Engineer: The target is the Clp protease adapter protein ClpS from Moraxellaceae: MSEHDGDQEERHESDVATATPELARPPLYVVVLFNDDYTPMEFVILVLQQYFGLDLDRATEVMLSVHYEGKGVAGVYPRDIAETKAQLVNRHARAEGHPLLCQIEPQSI

The starting binder is a nanobody, numbered sequentially along its chain: QVQLVETGGGLVQPGGSLRLSCTASGFTISNDRMNWVRQAPGKGLEWLSGIDADGSRTIYADSVKGRFTISRDNAKNTLYLQMNSLQPDDTAVYFCARLVIRRIGGFLRITIYWGQGTQVTVSS

Here is the predicted structure of the unmutated complex.
Amino acid sequence: MSEHDGDQEERHESDVATATPELARPPLYVVVLFNDDYTPMEFVILVLQQYFGLDLDRATEVMLSVHYEGKGVAGVYPRDIAETKAQLVNRHARAEGHPLLCQIEPQSI
Amino acid sequence: QVQLVETGGGLVQPGGSLRLSCTASGFTISNDRMNWVRQAPGKGLEWLSGIDADGSRTIYADSVKGRFTISRDNAKNTLYLQMNSLQPDDTAVYFCARLVIRRIGGFLRITIYWGQGTQVTVSS
């Protein structure tokens, strides 16, 4: 879930005693797929749709970015979600016998 | 029969330019994503550039971004690659590739139709 801090505020003690610390946005992480010569293109599209909710056109574009740019961005999430998605993709890839690598990277500012 | 035929390759000096063409016969390219891919001697395939069916979206490998331009003319059934500022590392066989995605029953299937290839040699 990329947006957790909408209208929720927890400010009861800070209003009277001390200045409220400036809220930092939660750090976001980019989930990245890396190119390899063995994982089928169809499998890459499958995982993009299944774990990242991309439609066929967008999943195809990301899959082609893996080939053109060596890596492709599957999505951006808070760390715990990004880690979970990368683990699921890697487990699924290994279960199917594919070397596809999915990792997370901190989003640059 | 379905064919993709590349033309426009050849020998060029470093810094030079070439324009590759890929003409389709036996089908029209107007509904297909089209791509340029090269293979240098002793290396694997390098996916260089892609263009969607109506030409509105393009993507480039970092190695060619700013030097190569993909385009298409659907009325002429032809895909183009304008290559500028060529360097010896650009020496390769260049292929156009038609990527067709179909759903067969419950399964996604991708088929790549390759052209014959055209040699590009960048040398003094």
């Amino acid at each position: 879930m990329s947006e957790h801090d909408g209208d929720q505020e927890e400010r009861h003690e800070s209003d009277v005693a001390t200045a409220t610390p400036e809220l930092a946005r939660p750090p976001l992480y980019v989930v990245v797929l890396f190119n390899d010569d063995y994982t089928p293109m169809e499998f890459v599209i499958l995982v993009l749709q299944q774990y990242f909710g991309l439609d066929l056109d967008r999943a195809t574009e990301v899959m082609l970015s893996v080939h053109y740019e060596g890596k492709g961005v599957a999505g951006v999430y808070p760390r715990d979600i990004a880690e979970t998605k990368a683990q699921l993709v890697n487990r699924h890839a290994r279960a199917e016998g594919h070397p596809l690598l999915c990792q997370i990277e901190p989003q640059s500012i | 029969q379905v064919q993709l035929v590349e033309t426009g390759g050849g020998l060029v000096q470093p810094g030079g330019s070439l324009r590759l063409s890929c003409t389709a016969s036996g089908f029209t390219i107007s509904n297909d994503r089209m791509n340029w891919v090269r293979q240098a001697p002793g290396k694997g395939l390098e996916w260089l550039s892609g263009i969607d069916a109506d030409g509105s979206r393009t993507i480039y490998a970092d190695s060619v971004k700013g030097r190569f331009t993909i385009s298409r003319d659907n009325a002429k059934n032809t895909l183009y690659l304008q290559m500028n500022s060529l360097q010896p590392d650009d020496t390769a066989v260049y292929f156009c590739a038609r990527l067709v995605i179909r759903r067969i029953g419950g399964f996604l299937r991708i088929t790549i139709y390759w052209g014959q290839g055209t040699q590009v040699t960048v040398s003094s």

How does it sit?

Analyst: The structures and the effect of each mutation are computed predictions, not measurements. The nanobody lies across a helical surface. In CDR3, I101, L108, I110 and I112 cover the target's M41, E42, I45, L56 and T60. The binder's R33 in CDR1 and R57 in CDR2 form salt bridges with target E61, while its N35, W47 and I59 gather around target Y68.

Engineer: For tighter binding, is L to W at position 99 with I to V at position 110 worth synthesizing?

Analyst: No, it is predicted to bind far worse. In CDR3, L99 grazes target M41, M63 and L64, and I110 rests against target M41 and E42. The variant has no reliable pose, so neither mutation can be singled out.

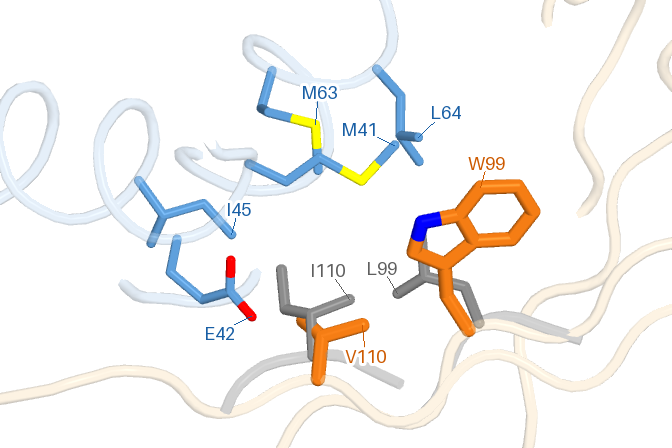
Binder mutations L to W at position 99 and I to V at position 110 on the baseline pose, with old side chains gray, new ones orange and target residues, including M41 and E42, blue. In every panel, a dashed line is a polar contact in that particular model; only those that persist from model to model count as bonds in the text.

Engineer: True or false: R to T at position 33, I to V at position 59 and I to R at position 101 together favor binding.

Analyst: False; they are predicted to disfavor it strongly, leaving no clear pose. Threonine cannot keep the salt bridge to target E61, and arginine brings charge where binder I101 meets target L56 and T60. Either could hurt.

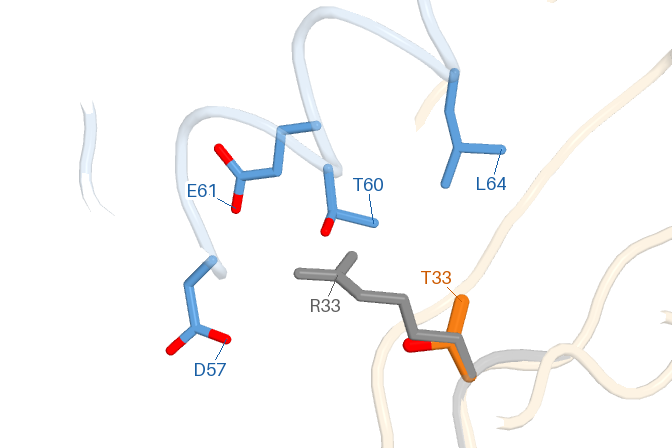
R to T at binder position 33 on the baseline pose, near target T60 and E61.

Engineer: Does R to Y at position 33 alone make a poorer binder?

Analyst: Yes, poorer in the prediction. Losing the charge pair with target E61 plausibly matters, though where the tyrosine sits is uncertain.

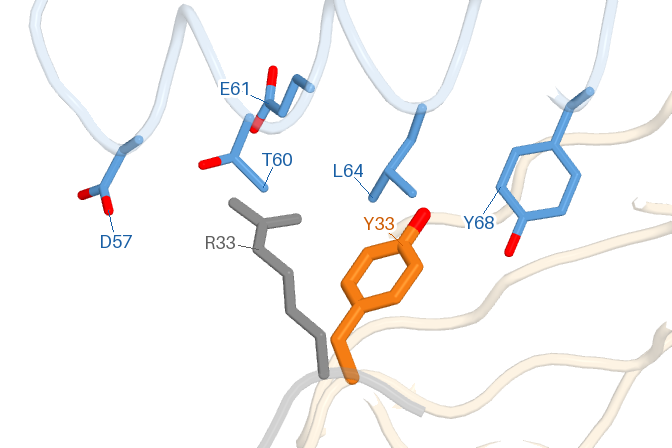
R to Y at binder position 33, with target T60, E61 and L64.

Engineer: If I skip R to Y at position 33 plus I to R at position 112, do I miss a better binder?

Analyst: No, predicted binding declines. The same salt bridge goes, and binder I112, which leans on target M41, becomes charged. The new contacts are unresolved.

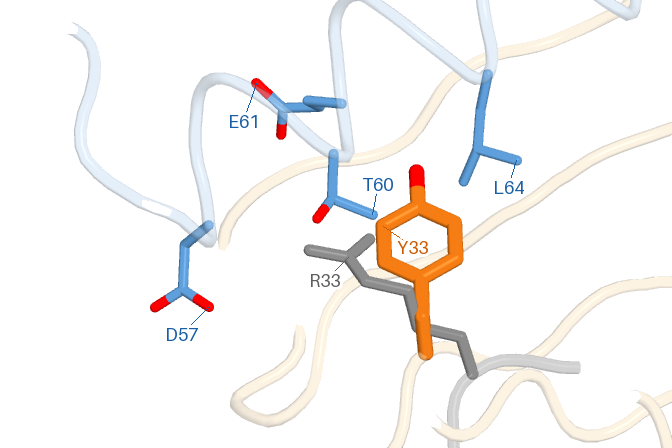
R to Y at binder position 33, with target D57, T60 and E61.

Engineer: True or false: R to K at position 103 with R to G at position 109 weakens binding.

Analyst: True, it is modelled as much weaker. These CDR3 arginines only brush target Q49 and E42, respectively, so contacts don't explain the drop. Glycine may loosen the loop.

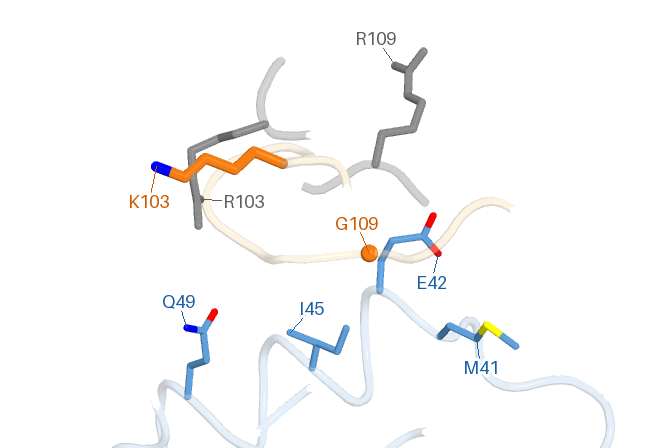
R to K at binder position 103 and R to G at position 109 on the baseline pose, near target E42 and Q49.

Engineer: Does it bind better with I to L at position 29, I to S at position 59 and I to E at position 112?

Analyst: No, it is predicted to be worse, with no settled pose. Binder I29 has no lasting contact, but I59 lies against target S65 and Y68, and I112 against target M41. Polar replacements may weaken that packing.

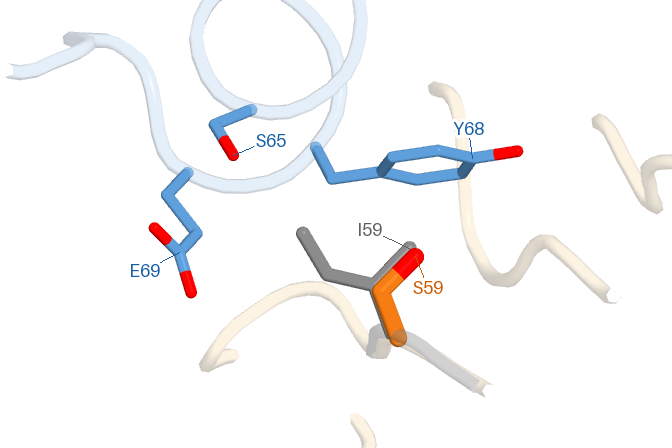
I to S at binder position 59 on the baseline pose, near target S65 and Y68.

Engineer: Is L to Y at position 99 with I to H at position 110 worth making?

Analyst: No, expect far worse binding. Rings may fit poorly where these aliphatic side chains approach target M41, although no dependable pose confirms it.

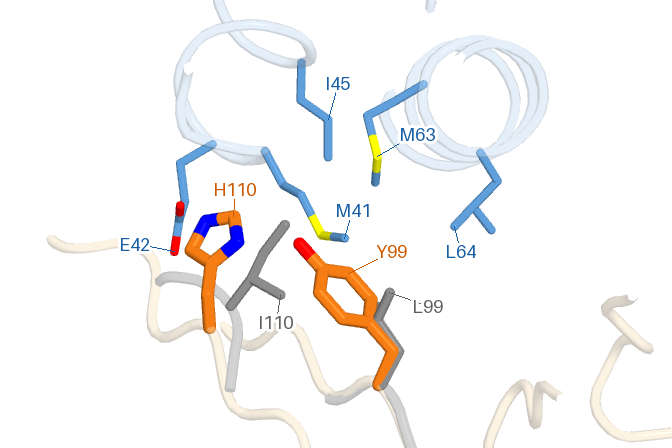
L to Y at binder position 99 and I to H at position 110 on the baseline pose, near target M41 and E42.

Engineer: True or false: D to N at position 52 with I to R at position 112 favors binding.

Analyst: True, predicted binding improves, and this becomes the baseline. In CDR2, D52 has no stable contact, whereas N52 touches and hydrogen-bonds to target D57, perhaps because two acids no longer repel. Binder R112 trades packing on target M41 for a hydrogen bond to target Y68, while binder N35 loses its own bond to Y68. Either mutation could supply the gain.

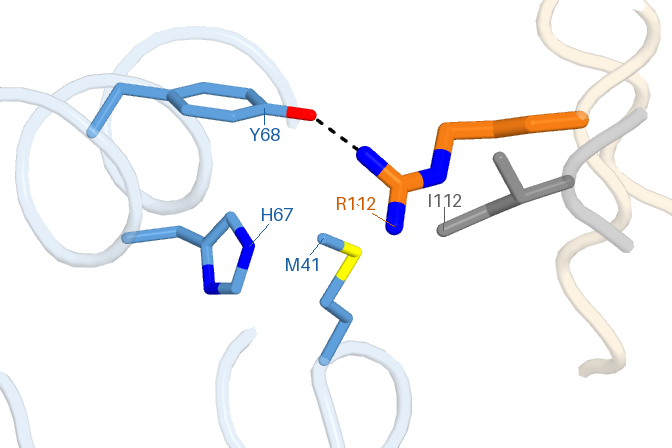
I to R at binder position 112, with target M41, H67 and Y68.

Engineer: Do N to F at position 52, R to S at position 57 and R to G at position 109 make a poorer binder?

Analyst: Yes, far poorer as modelled, with no reliable pose. Phenylalanine cannot supply the side-chain hydrogen bond to target D57, nor serine the salt bridge to target E61, which probably contributes.

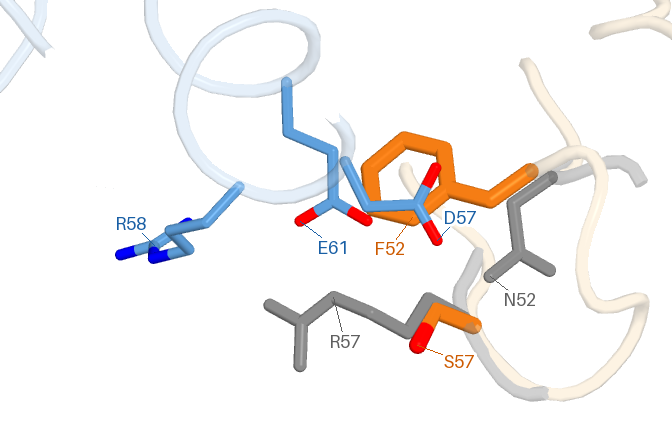
N to F at binder position 52 and R to S at position 57 on the baseline pose, near target D57, R58 and E61.

Engineer: If I skip R to W at position 33, I to T at position 104 and R to I at position 112, do I miss a better binder?

Analyst: Yes, this design is predicted to bind better and becomes the baseline. Binder W33 gives up salt bridges to target D57 and E61 but spreads across the target's D57, T60, E61 and L64, hydrogen-bonding to D57. Neither T104 nor I112 in the binder makes steady contact, so the tryptophan is the likeliest contributor, though it isn't isolated here.

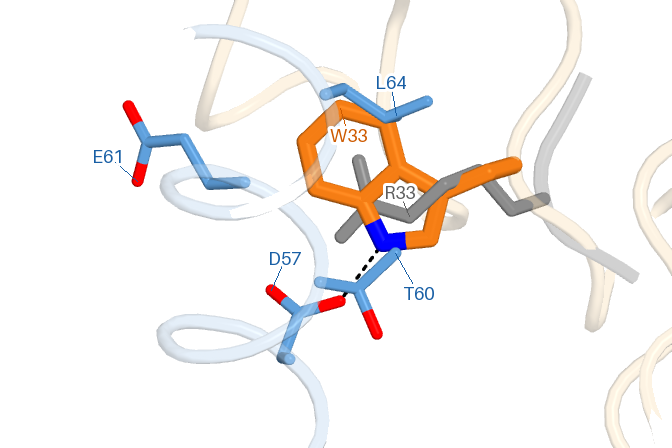
R to W at binder position 33, with target D57, T60, E61 and L64.

Engineer: True or false: I to R at position 112 alone weakens this baseline.

Analyst: False, predicted binding strengthens, and the mutation is carried forward. Where isoleucine has no lasting contact, arginine reaches target M41 and hydrogen-bonds to target H67. Its long stem and polar tip seem to suit that pair.

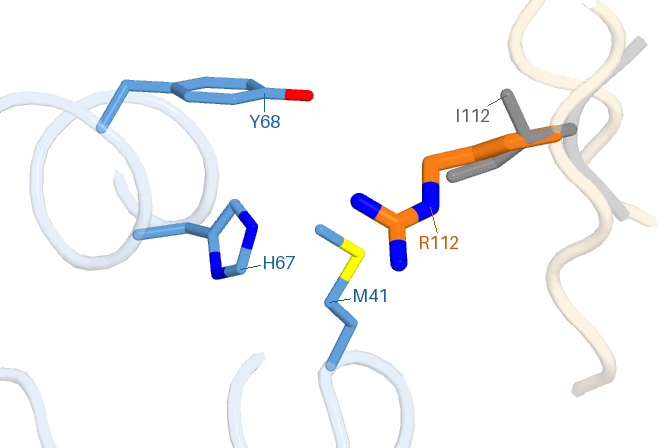
I to R at binder position 112, beside target M41 and H67.

Engineer: Does it bind better with R to W at both positions 57 and 112?

Analyst: No, far worse in the prediction, and its placement is unclear. The arginines supply a salt bridge to target E61 and a hydrogen bond to target H67, which bulky neutral rings may fail to replace.

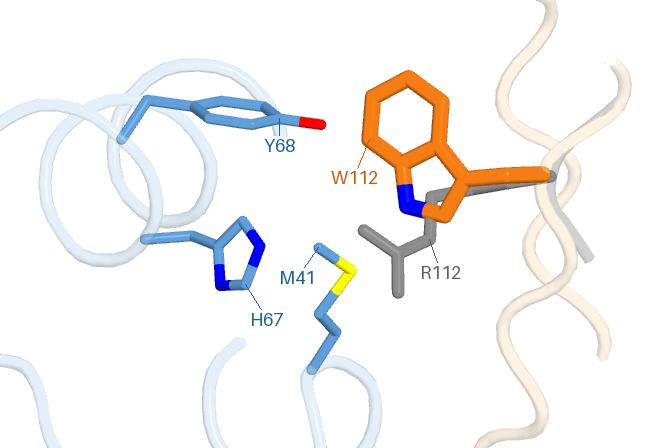
R to W at binder position 112 on the baseline pose, near target M41, H67 and Y68.

Engineer: Is I to W at position 59 worth synthesizing?

Analyst: No, expect much weaker binding. Binder I59 fits against target E61 and L64. Tryptophan gains a hydrogen bond to E61 but loses L64, and binder R57 comes away from target R58. The ring may be too large here.

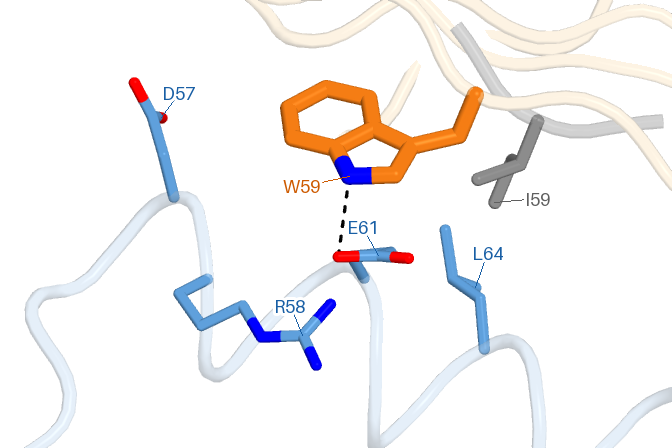
I to W at binder position 59, with target R58, E61 and L64.

Engineer: True or false: L to E at position 99, I to V at position 110 and R to K at position 112 favor binding.

Analyst: False; they are predicted to disfavor it heavily, with no trustworthy pose. Glutamate puts charge near target M63 and L64, and the other mutations shorten side chains touching target M41. Any could contribute.

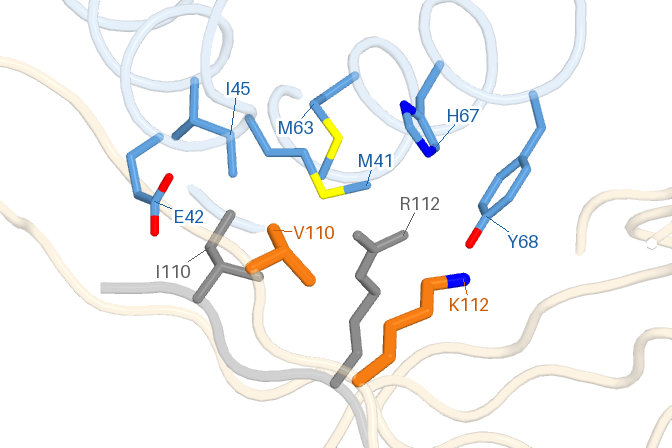
I to V at binder position 110 and R to K at position 112 on the baseline pose, near target M41, E42 and H67.

Engineer: Does R to W at position 57 with R to T at position 103 make a poorer binder?

Analyst: Yes, far poorer as computed. Binder W57 lies against target R58 and E61 without the salt bridge, and binder T103 loses the baseline's hydrogen bond to target Q49. Packing apparently doesn't repay those losses.

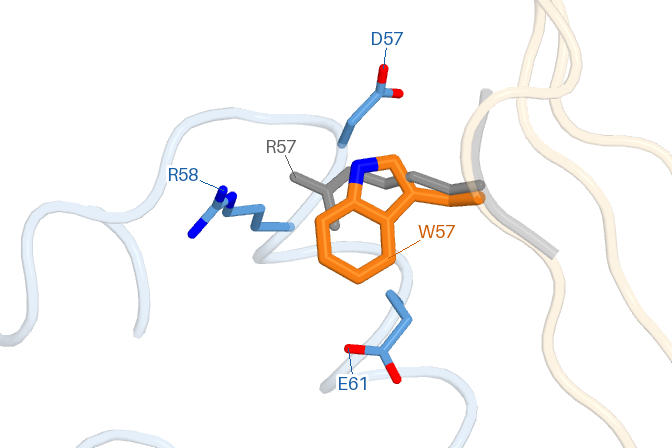
R to W at binder position 57, with target R58 and E61.

Engineer: If I skip W to M at position 33, R to P at position 57 and R to Y at position 112, do I miss a better binder?

Analyst: No, predicted binding falls steeply. These mutations replace the side chains bonding to target D57, E61 and H67, and proline may distort CDR2. No clear pose separates the effects.

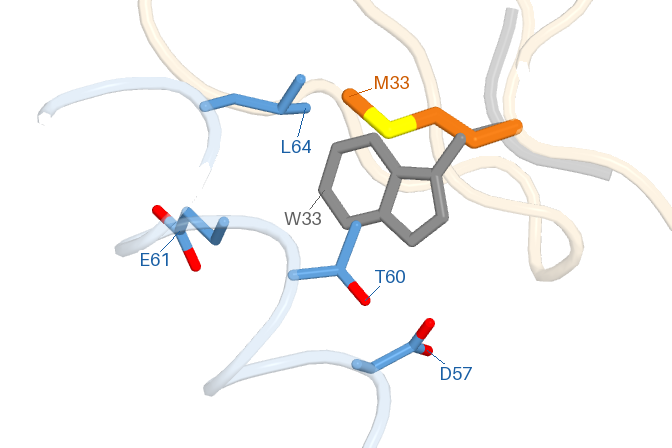
W to M at binder position 33 on the baseline pose, near target D57, E61 and L64.

Engineer: True or false: W to R at position 33 alone weakens binding.

Analyst: True, it is modelled as much weaker. Arginine regains salt bridges to target D57 and E61, yet packs only against target T60. This isolates position 33 and suggests that broad coverage matters more there than charge pairing.

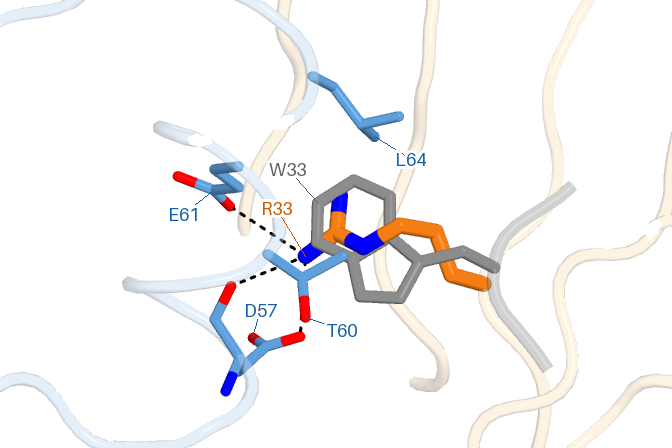
W to R at binder position 33, with target D57, T60, E61 and L64.

Engineer: Which design ranks best overall?

Analyst: The one carrying W33, N52, T104 and R112. It is predicted to bind far better than the start, with moderate confidence in its interface. Its sequence is: QVQLVETGGGLVQPGGSLRLSCTASGFTISNDWMNWVRQAPGKGLEWLSGINADGSRTIYADSVKGRFTISRDNAKNTLYLQMNSLQPDDTAVYFCARLVIRRTGGFLRITRYWGQGTQVTVSS

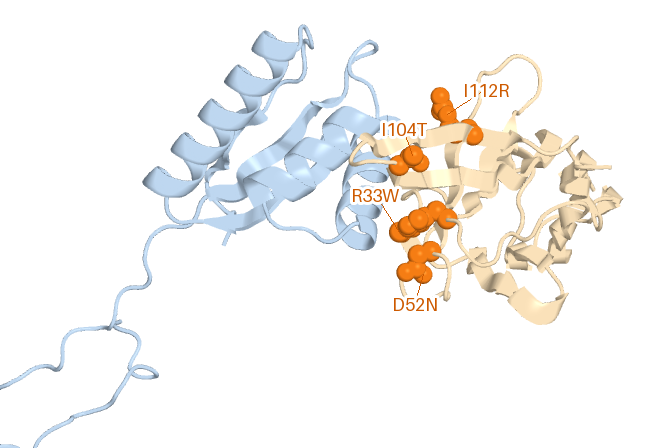
The final complex, with the target pale blue, the binder pale orange and side chains that differ from the start as orange spheres.

Engineer: What does this target want from a binder?

Analyst: The predictions favor tryptophan at binder position 33, covering the target helix from D57 to L64, and arginine at 112, reaching target M41 and H67. Compact isoleucine is preferred to tryptophan at 59.

Evidence from combined mutations is less direct, but it supports a neutral hydrogen-bonding residue at 52, arginines at 57 and 103 facing target E61 and Q49, and aliphatic side chains at 99, 101 and 110. Binder T104 has no evident role.

The predictions argue against tyrosine or a return to arginine at 33, tryptophan at 57 or 59 and, more tentatively, glycine at 109 or rings and charges at those aliphatic CDR3 positions.